The binder covers a surface of the Bacillus acyl carrier protein made of short helices and their connecting loops, where hydrophobic side chains lie among many acidic ones. The binder is an antibody Fv, and its residues are marked VH or VL, numbered sequentially along each chain rather than by an antibody convention. All structures and binding effects here are computed, not measured, and may be mistaken.

Target: MSETISKKVRLIISDVAEMEIEQIDFNSDLIDDLGIDSMMTLEIVTELERTFHIKLEEEELQDITDVNSVIEVVSKKIK

Starting design: VH: EVKLLESGPGLVQPSQTLSLTCTVSGFSLRKSALSWVRQPPGKGLEWIAAIWGKRNTYYNSALKSRLSINRDTSKSQVFLKMNSLQTEDTAIYFCTRLHLFTMRYYWGPGTMVTVSS VL: DIQMTQSPPSLSASLGDKVTITCQASQDVIPLIAWYQQKPGKAPRQLIRYASELVLGTPSRFSGSGSGRDFSFSISNVASEDIASYYCLQLIDPPTFGAGTKLEIK

Predicted complex (target, then binder):
Amino acid sequence: MSETISKKVRLIISDVAEMEIEQIDFNSDLIDDLGIDSMMTLEIVTELERTFHIKLEEEELQDITDVNSVIEVVSKKIK
Amino acid sequence: EVKLLESGPGLVQPSQTLSLTCTVSGFSLRKSALSWVRQPPGKGLEWIAAIWGKRNTYYNSALKSRLSINRDTSKSQVFLKMNSLQTEDTAIYFCTRLHLFTMRYYWGPGTMVTVSS
Amino acid sequence: DIQMTQSPPSLSASLGDKVTITCQASQDVIPLIAWYQQKPGKAPRQLIRYASELVLGTPSRFSGSGSGRDFSFSISNVASEDIASYYCLQLIDPPTFGAGTKLEIK
Repeated sequence: MSETISKKVRLIISDVAEMEIEQIDFNSDLIDDLGIDSMMTLEIVTELERTFHIKLEEEELQDITDVNSVIEVVSKKIK
Repeated sequence: EVKLLESGPGLVQPSQTLSLTCTVSGFSLRKSALSWVRQPPGKGLEWIAAIWGKRNTYYNSALKSRLSINRDTSKSQVFLKMNSLQTEDTAIYFCTRLHLFTMRYYWGPGTMVTVSS
Repeated sequence: DIQMTQSPPSLSASLGDKVTITCQASQDVIPLIAWYQQKPGKAPRQLIRYASELVLGTPSRFSGSGSGRDFSFSISNVASEDIASYYCLQLIDPPTFGAGTKLEIK
């Protein structure tokens, strides 16, 4: 399950950022390494909520900084 | 605790170059977007420049030819240069930090810049 | 750059009133609108993100709505601490502010 969540999250990020999935490491900074901007963050959040059938609140979004933190936030919310 | 502090020259003369520094703590510049916003006395807010990531810099189009924004992540500092100052550039200059996933801005107290002969 | 036309430039209200401020964008900005309060001599304080979502710590008497190009911000039960200027900000790059609305209490 966590490997499935990890793969789906990386695919969403790779699609929105228009990068190859091999360029996206768990420790990649979303801003500094992947160049995510304000439009991309809206797209990523929207696609995460759709894919995992969840609603991400401001408190949960504050913890997001890198790919691994996205996976952690989604994993907590699904449980 | 997130903190931002602007520093600058206070008083400058027309035609000179403004150099401002924003020093931050409580977060990493590598993981945040930073902007400069100014406010002339008694007037509204005007966004002027932003930097995030290694390659993303953005400028207010009316000011772009005079602006340069840079950062030094090892010193936790962001820098703004504005060339060819005029008296209309007199304003309080604020540094802000945007958390992109919450779309929350965090602000410094601002620094006053007066452009006068 | 996207222009934000904010109305009215000033409002005078009595305690307990409801007031409404509007912003119109020169092009579609989706819900990427924030609303700010600024008291004299202070840095702006963000009240609303994504057009309608209150940020943590914003009192429930504040609200926002709209999409596309047309956005509204309202204060219910205006209180003396609401004396401030209010600004919309669109977050499509580059960001741009509305001209502001000064709220005064009679």

## Variant 1

Should I expect VH Arg30→Thr, Lys31→Arg and Thr102→Gly to leave binding intact, or change it?

Prediction: Change it, much for the worse. In the starting design, VH Arg30 and Lys31 form salt bridges with target Asp29, while VH Thr102 rests against target Glu58, Leu61 and Gln62. The variant has no reliable docked position. Losing a positive charge and a packing side chain could both hurt, but their effects cannot be separated.

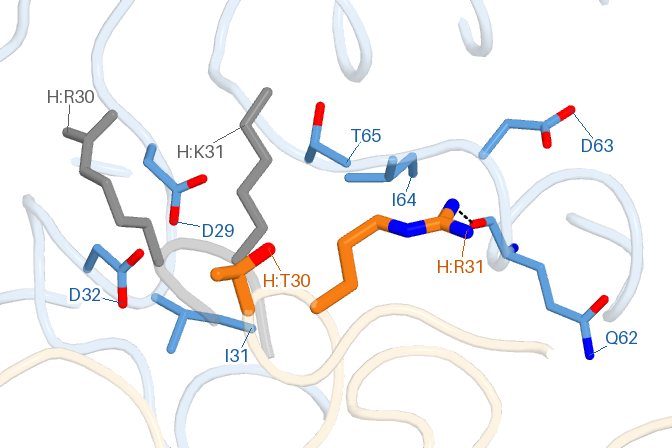
VH Lys31→Arg and Arg30→Thr near target Asp29, Asp32 and Thr65, with old side chains gray, new ones orange and target residues blue. Only one of the repeated predictions is pictured each time, with dashes for its possible hydrogen bonds; the text follows the consensus of the predictions, so the two can differ.

## Variant 2

Would VH Phe101→Gln with VL Leu32→Ile and Leu54→Val bind more weakly than the best design so far, or more strongly?

Prediction: Far more weakly, most likely. VH Phe101 sits in a hydrophobic pocket formed by target Leu30, Thr41, Ile44, Val45, Leu61 and Ile64. VL Leu32 lies against target Met39 and Leu42, while VL Leu54 only grazes target Glu58. The new contacts are uncertain, but polar glutamine seems a poor match for that pocket.

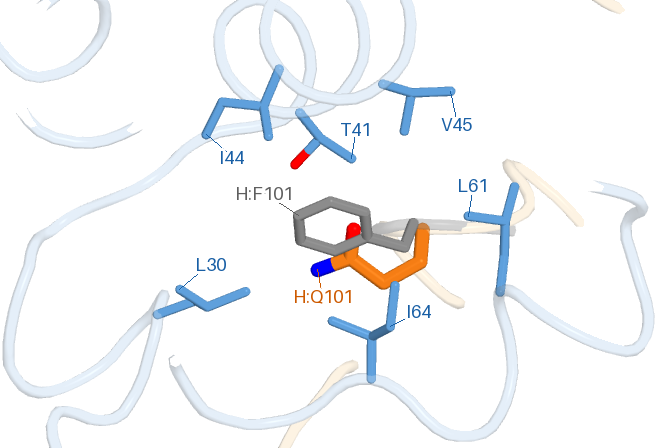
VH Phe101→Gln among target Leu30, Ile44, Val45, Leu61 and Ile64.

## Variant 3

Is binding impaired by VH Arg30→Lys, Leu100→Ile and Phe101→Tyr?

Prediction: Yes, severely. VH Leu100 normally lies across target Ile31, Asp37, Ser38 and Thr41, and its backbone hydrogen-bonds to Thr41. Although each edit is conservative, the complex can no longer be placed with confidence. One possible cause is tyrosine's hydroxyl, which would be costly to bury without a partner.

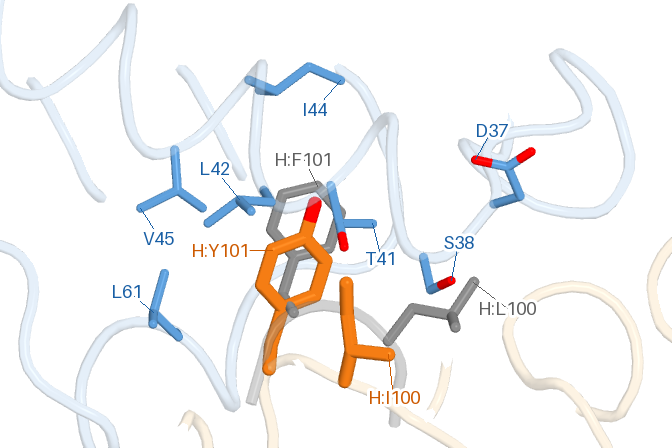
VH Phe101→Tyr and Leu100→Ile, laid onto the earlier design's pose, near target Thr41, Ile44 and Leu61.

## Variant 4

Would ordering VH Ser32→Tyr, Leu100→Glu and Phe101→Trp give me a better binder than I have now?

Prediction: No, a much worse binder. VH Ser32 only brushes target Ile31, but the other edits alter the center of the interface, and no trustworthy arrangement emerges. Glutamate would bring negative charge near target Asp37, and tryptophan may be too large for the pocket.

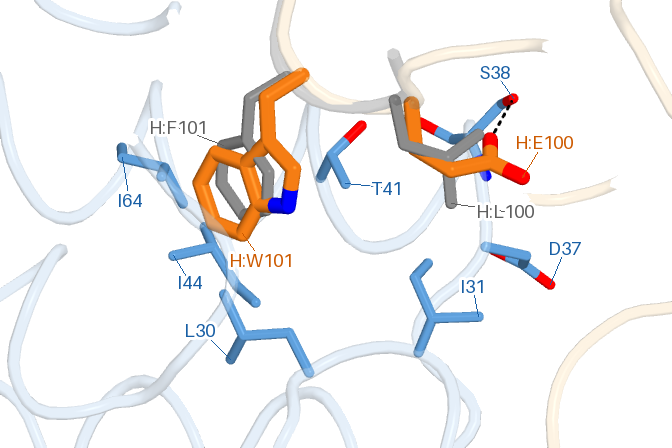
VH Phe101→Trp and Leu100→Glu near target Ile31, Asp37, Thr41 and Ile44.

## Variant 5

How do VH Phe101→Leu and VL Val55→Phe and Leu56→Trp change binding?

Prediction: They erode it badly. The original VL Val55 skims target Glu58, while VL Leu56 hydrogen-bonds to it through the backbone and also touches target Glu59. Where the variant sits is unclear. Leucine may underfill the pocket, or the new VL rings may crowd its rim.

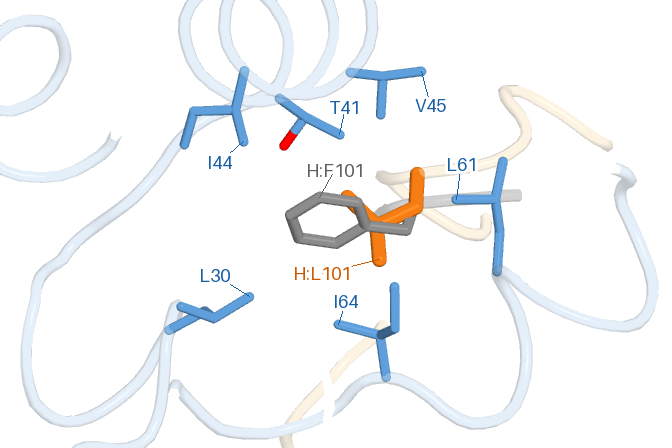
VH Phe101→Leu among target Leu30, Ile44, Val45, Leu61 and Ile64.

## Variant 6

For binding, is VH Met103→Gln an upgrade or a downgrade?

Prediction: An upgrade. Methionine merely leans on target Ser38, whereas glutamine hydrogen-bonds to it. An amide of similar length seems to suit this small polar residue, even though the VL Leu91 backbone loses its own bond to it. The edit is carried forward.

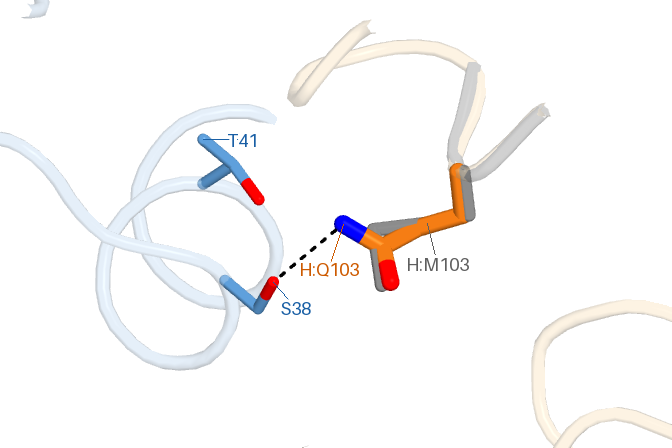
VH Met103→Gln beside target Ser38 and Thr41.

## Variant 7

Should I expect VH Ala33→Trp to leave binding intact, or change it?

Prediction: Change it, for the worse. Alanine scarcely reaches target Ile31. Tryptophan settles against target Asp37, and the VH Leu100 backbone loses its hydrogen bond to target Thr41. In this setting, the ring may disturb the neighboring loop while gaining little from an acidic partner.

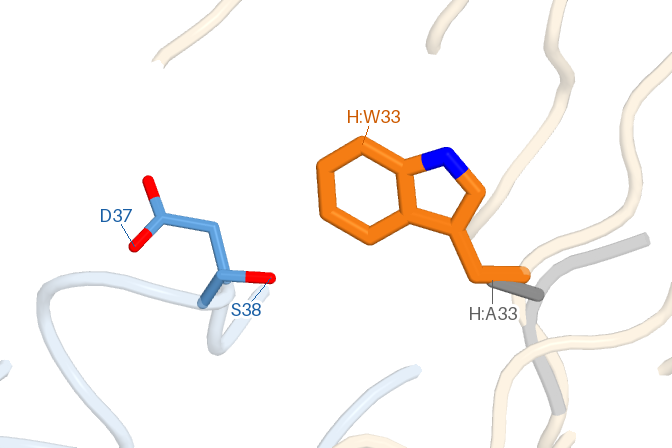
VH Ala33→Trp near target Asp37 and Ser38.

## Variant 8

Would VH Trp52→Leu and Gly53→Lys with VL Arg49→Tyr bind more weakly than the best design so far, or more strongly?

Prediction: Much more weakly, in all likelihood. Before the edits, VH Trp52 covers target Ile31 and Asp37, VH Gly53 passes close to target Ile31 and Asp32, and VL Arg49 lies against target Glu58. Afterward, no dependable pose is found. Lost aromatic surface, crowding and lost charge are all plausible causes.

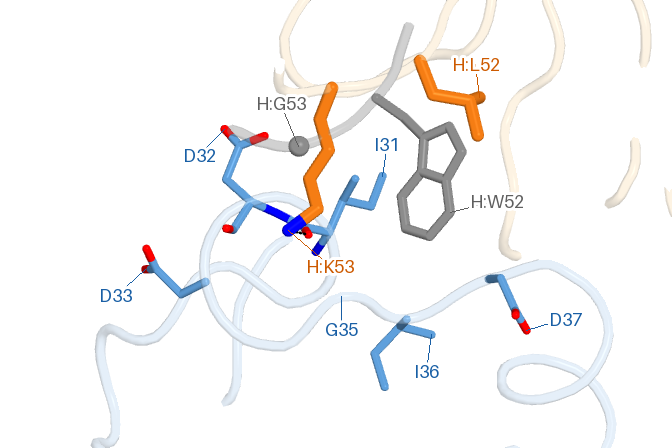
VH Gly53→Lys and Trp52→Leu near target Ile31, Asp32 and Asp37.

## Variant 9

Is binding impaired by VH Ser32→Asp and Leu100→Ile with VL Glu53→Arg?

Prediction: Yes, it is impaired. VL Arg53 gains a salt bridge to target Glu49, and VH Ile100 keeps the backbone bond to target Thr41, while VH Asp32 remains marginal. However, VH Phe101 slips off target Val45 and Leu61, and VH Arg71 loses its salt bridge to target Asp32. Poorer pocket packing may outweigh the new charge pair.

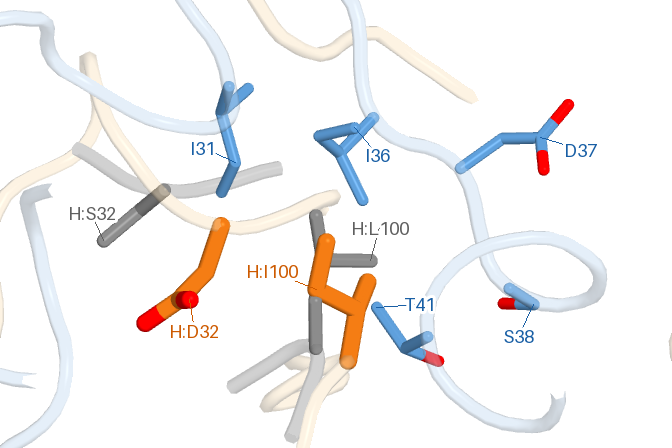
VH Leu100→Ile and Ser32→Asp near target Ile31, Ile36 and Thr41.

## Variant 10

Would ordering VL Ile92→Ala give me a better binder than I have now?

Prediction: No, a roughly equivalent binder. Isoleucine touches target Met39, while alanine makes no lasting contact, and VH Lys31 also comes away from target Asp29. The packing at VL position 92 appears dispensable. The edit is not kept.

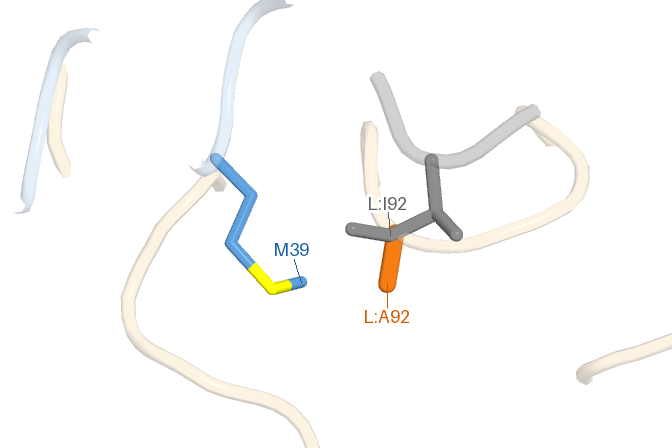
VL Ile92→Ala beside target Met39.

## Variant 11

How does VL Tyr50→Pro change binding?

Prediction: It leaves binding about as is. Tyrosine's contact with target Leu42 disappears. Elsewhere, VH Gln103 shifts its hydrogen bond to the backbone of target Ser38, the VH Gly53 backbone gains one to target Asp32, and VH Leu100 loses its bond to target Thr41. These changes may offset each other, and the ring seems optional. The best design so far stands.

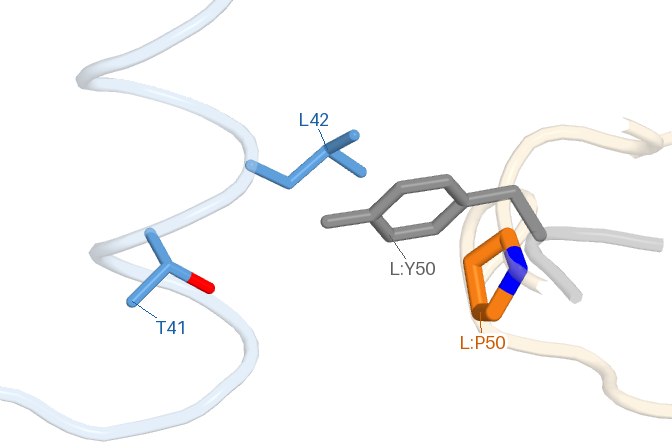
VL Tyr50→Pro near target Thr41 and Leu42.

## Variant 12

For binding, is VH Arg104→Met an upgrade or a downgrade?

Prediction: A major downgrade. Arginine forms a salt bridge with target Glu58, which neutral methionine cannot do, and the variant has no convincing docked position. Since this edit stands alone, it is good evidence that the arginine matters, probably through its charge.

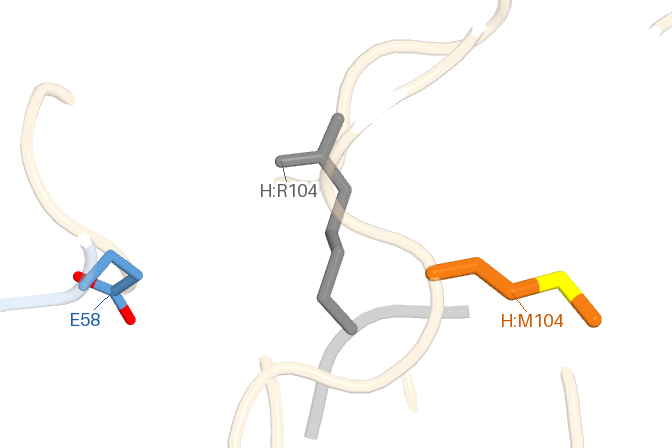
VH Arg104→Met beside target Glu58.

## Variant 13

Should I expect VH Lys31→Tyr with VL Glu53→Asp and Leu91→Tyr to leave binding intact, or change it?

Prediction: Leave it more or less intact. VH Tyr31 rests on target Asp29 and Thr65 as lysine did. VL Asp53 drops a faint contact with target Lys55, and VL Tyr91, like leucine, hardly reaches target Ser38. VH Arg30 loses a salt bridge to target Asp32 and VH Gln103 its bond to target Ser38, so the contacts do not fully explain the tie. None of these edits is kept.

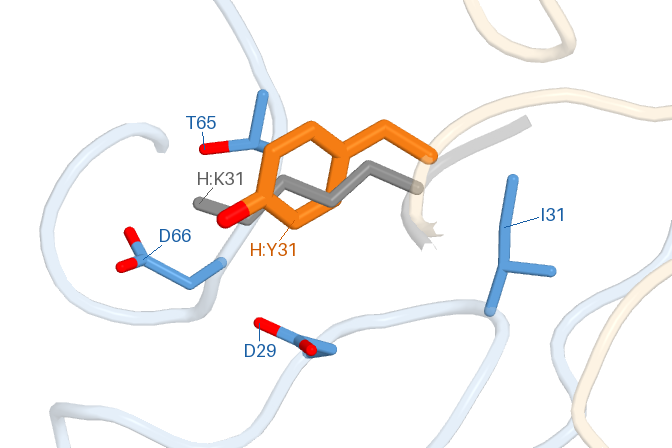
VH Lys31→Tyr near target Asp29 and Thr65.

## Variant 14

Would VL Arg49→Asn bind more weakly than the best design so far, or more strongly?

Prediction: Probably far more weakly. This framework arginine lies against target Glu58, whereas the shorter, neutral asparagine holds no contact. The VH Leu100 backbone bond to target Thr41 also goes. A long, positive side chain seems valuable beside this acidic residue.

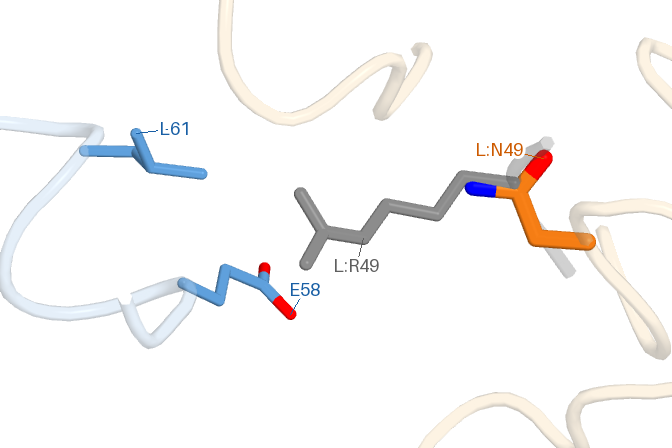
VL Arg49→Asn near target Glu58 and Leu61.

## Variant 15

Is binding impaired by VH Gly53→Ala?

Prediction: Yes, greatly. Glycine makes only glancing contact with target Ile31 and Asp32, yet adding a methyl group leaves the docking uncertain. There may be no room for a side chain, or the loop may need a backbone shape that favors glycine. Either would also fit the earlier variant with lysine here.

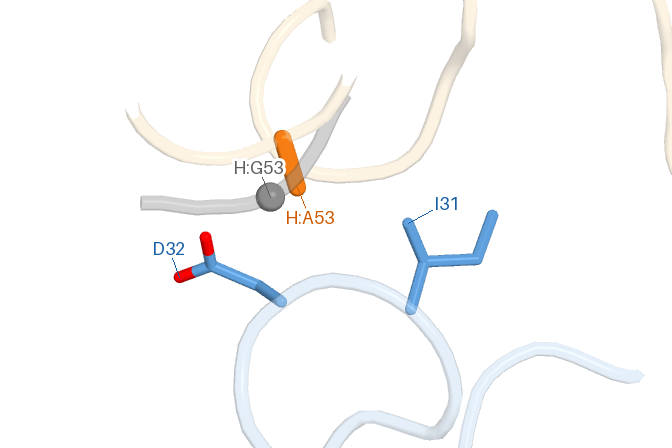
VH Gly53→Ala near target Ile31 and Asp32.

## Variant 16

Would ordering VL Ile30→Val, Pro31→Ser and Leu91→Asn give me a better binder than I have now?

Prediction: Yes, a better binder. VL Val30 packs against target Met39 and Leu42, which isoleucine only skimmed, while VL Ser31 gives up most of proline's contact with Leu42. VL Asn91 adds a hydrogen bond to target Ser38. Closer packing and a polar partner may together outweigh the loss of the VH Leu100 bond to target Thr41. All three edits are carried forward.

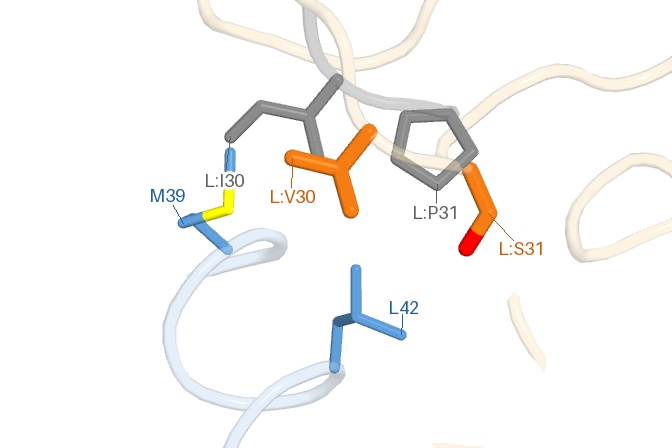
VL Ile30→Val and Pro31→Ser near target Met39 and Leu42.

## Variant 17

How do VH Ala33→Trp and VL Tyr50→Val and Ile92→Ala change binding?

Prediction: They boost it. VH Trp33 now lies on hydrophobic target Ile31, and the VH Leu100 backbone regains its bond to target Thr41. VL Val50 lets go of target Leu42, VL Ala92 keeps only a trace of contact with target Met39, and the salt bridges from VH Lys54 to target Asp33 and VH Arg71 to target Asp32 are lost.

Tryptophan alone was predicted to hurt, and alanine alone to change little, so context matters. The smaller VL side chains, here and from the previous variant, may let the ring find a better seat. All three edits are carried forward.

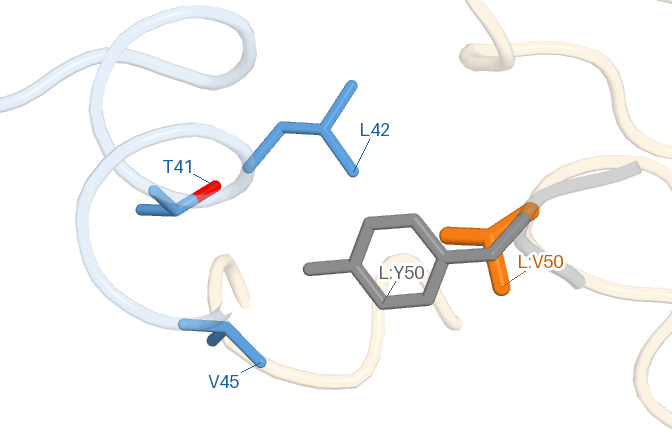
VL Tyr50→Val near target Thr41, Leu42 and Val45.

## Variant 18

For binding, is VH Lys31→Arg with VL Arg49→Tyr and Asn91→Gly an upgrade or a downgrade?

Prediction: A steep downgrade. VH Arg31 adds a salt bridge to target Asp29, VL Tyr49 hydrogen-bonds to target Glu58, and VH Arg71 pairs with target Asp32 again, while VL Gly91 loses the bond to target Ser38. These contacts hardly explain so large a drop. Removing the charge at VL position 49 is a plausible cause, since every variant that does so fares badly.

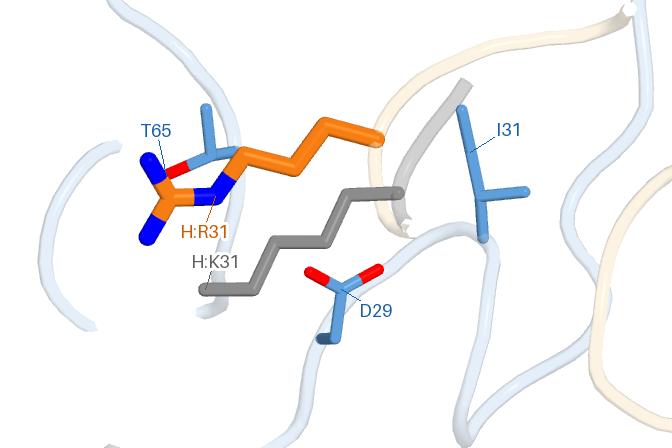
VH Lys31→Arg near target Asp29, Ile31 and Thr65.

## What this target wants

The best design overall is variant 17, predicted to bind far better than the start, with a confidently modelled interface. It carries VH Ala33→Trp and Met103→Gln, and VL Ile30→Val, Pro31→Ser, Tyr50→Val, Leu91→Asn and Ile92→Ala.

Final design: VH: EVKLLESGPGLVQPSQTLSLTCTVSGFSLRKSWLSWVRQPPGKGLEWIAAIWGKRNTYYNSALKSRLSINRDTSKSQVFLKMNSLQTEDTAIYFCTRLHLFTQRYYWGPGTMVTVSS VL: DIQMTQSPPSLSASLGDKVTITCQASQDVVSLIAWYQQKPGKAPRQLIRVASELVLGTPSRFSGSGSGRDFSFSISNVASEDIASYYCLQNADPPTFGAGTKLEIK

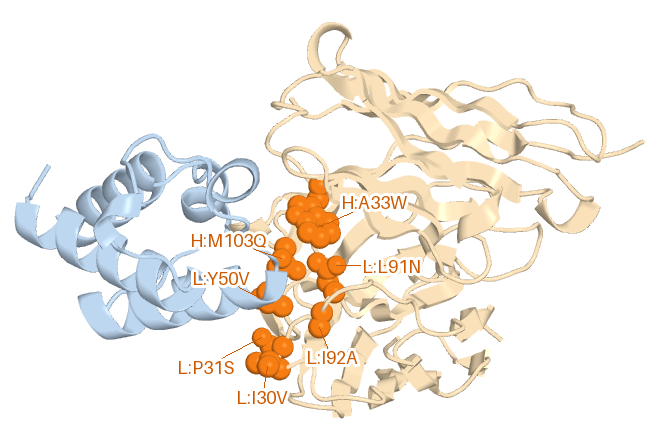
The whole final complex, with the target pale blue, the binder pale orange and side chains that differ from the start as orange spheres.

The predictions favor a hydrophobic center, with VH Phe101 in the pocket lined by target Leu30, Ile44, Val45, Leu61 and Ile64, and VH Leu100 beside it. Every variant replacing either does worse, though always alongside other edits. Aliphatic VL Val30 and Leu32 cover target Met39 and Leu42. VH Trp33 can cover target Ile31, but is favored only in combination with the VL edits.

Around that center, the predictions favor amides at target Ser38, from VH Gln103 and probably VL Asn91, and arginines at target Glu58, from VH Arg104 and VL Arg49. Large side chains at VL positions 50 and 92 appear unnecessary.

They weigh against removing either of those arginines, adding a side chain at VH Gly53, or gaining salt bridges at the edge at the expense of packing in the pocket.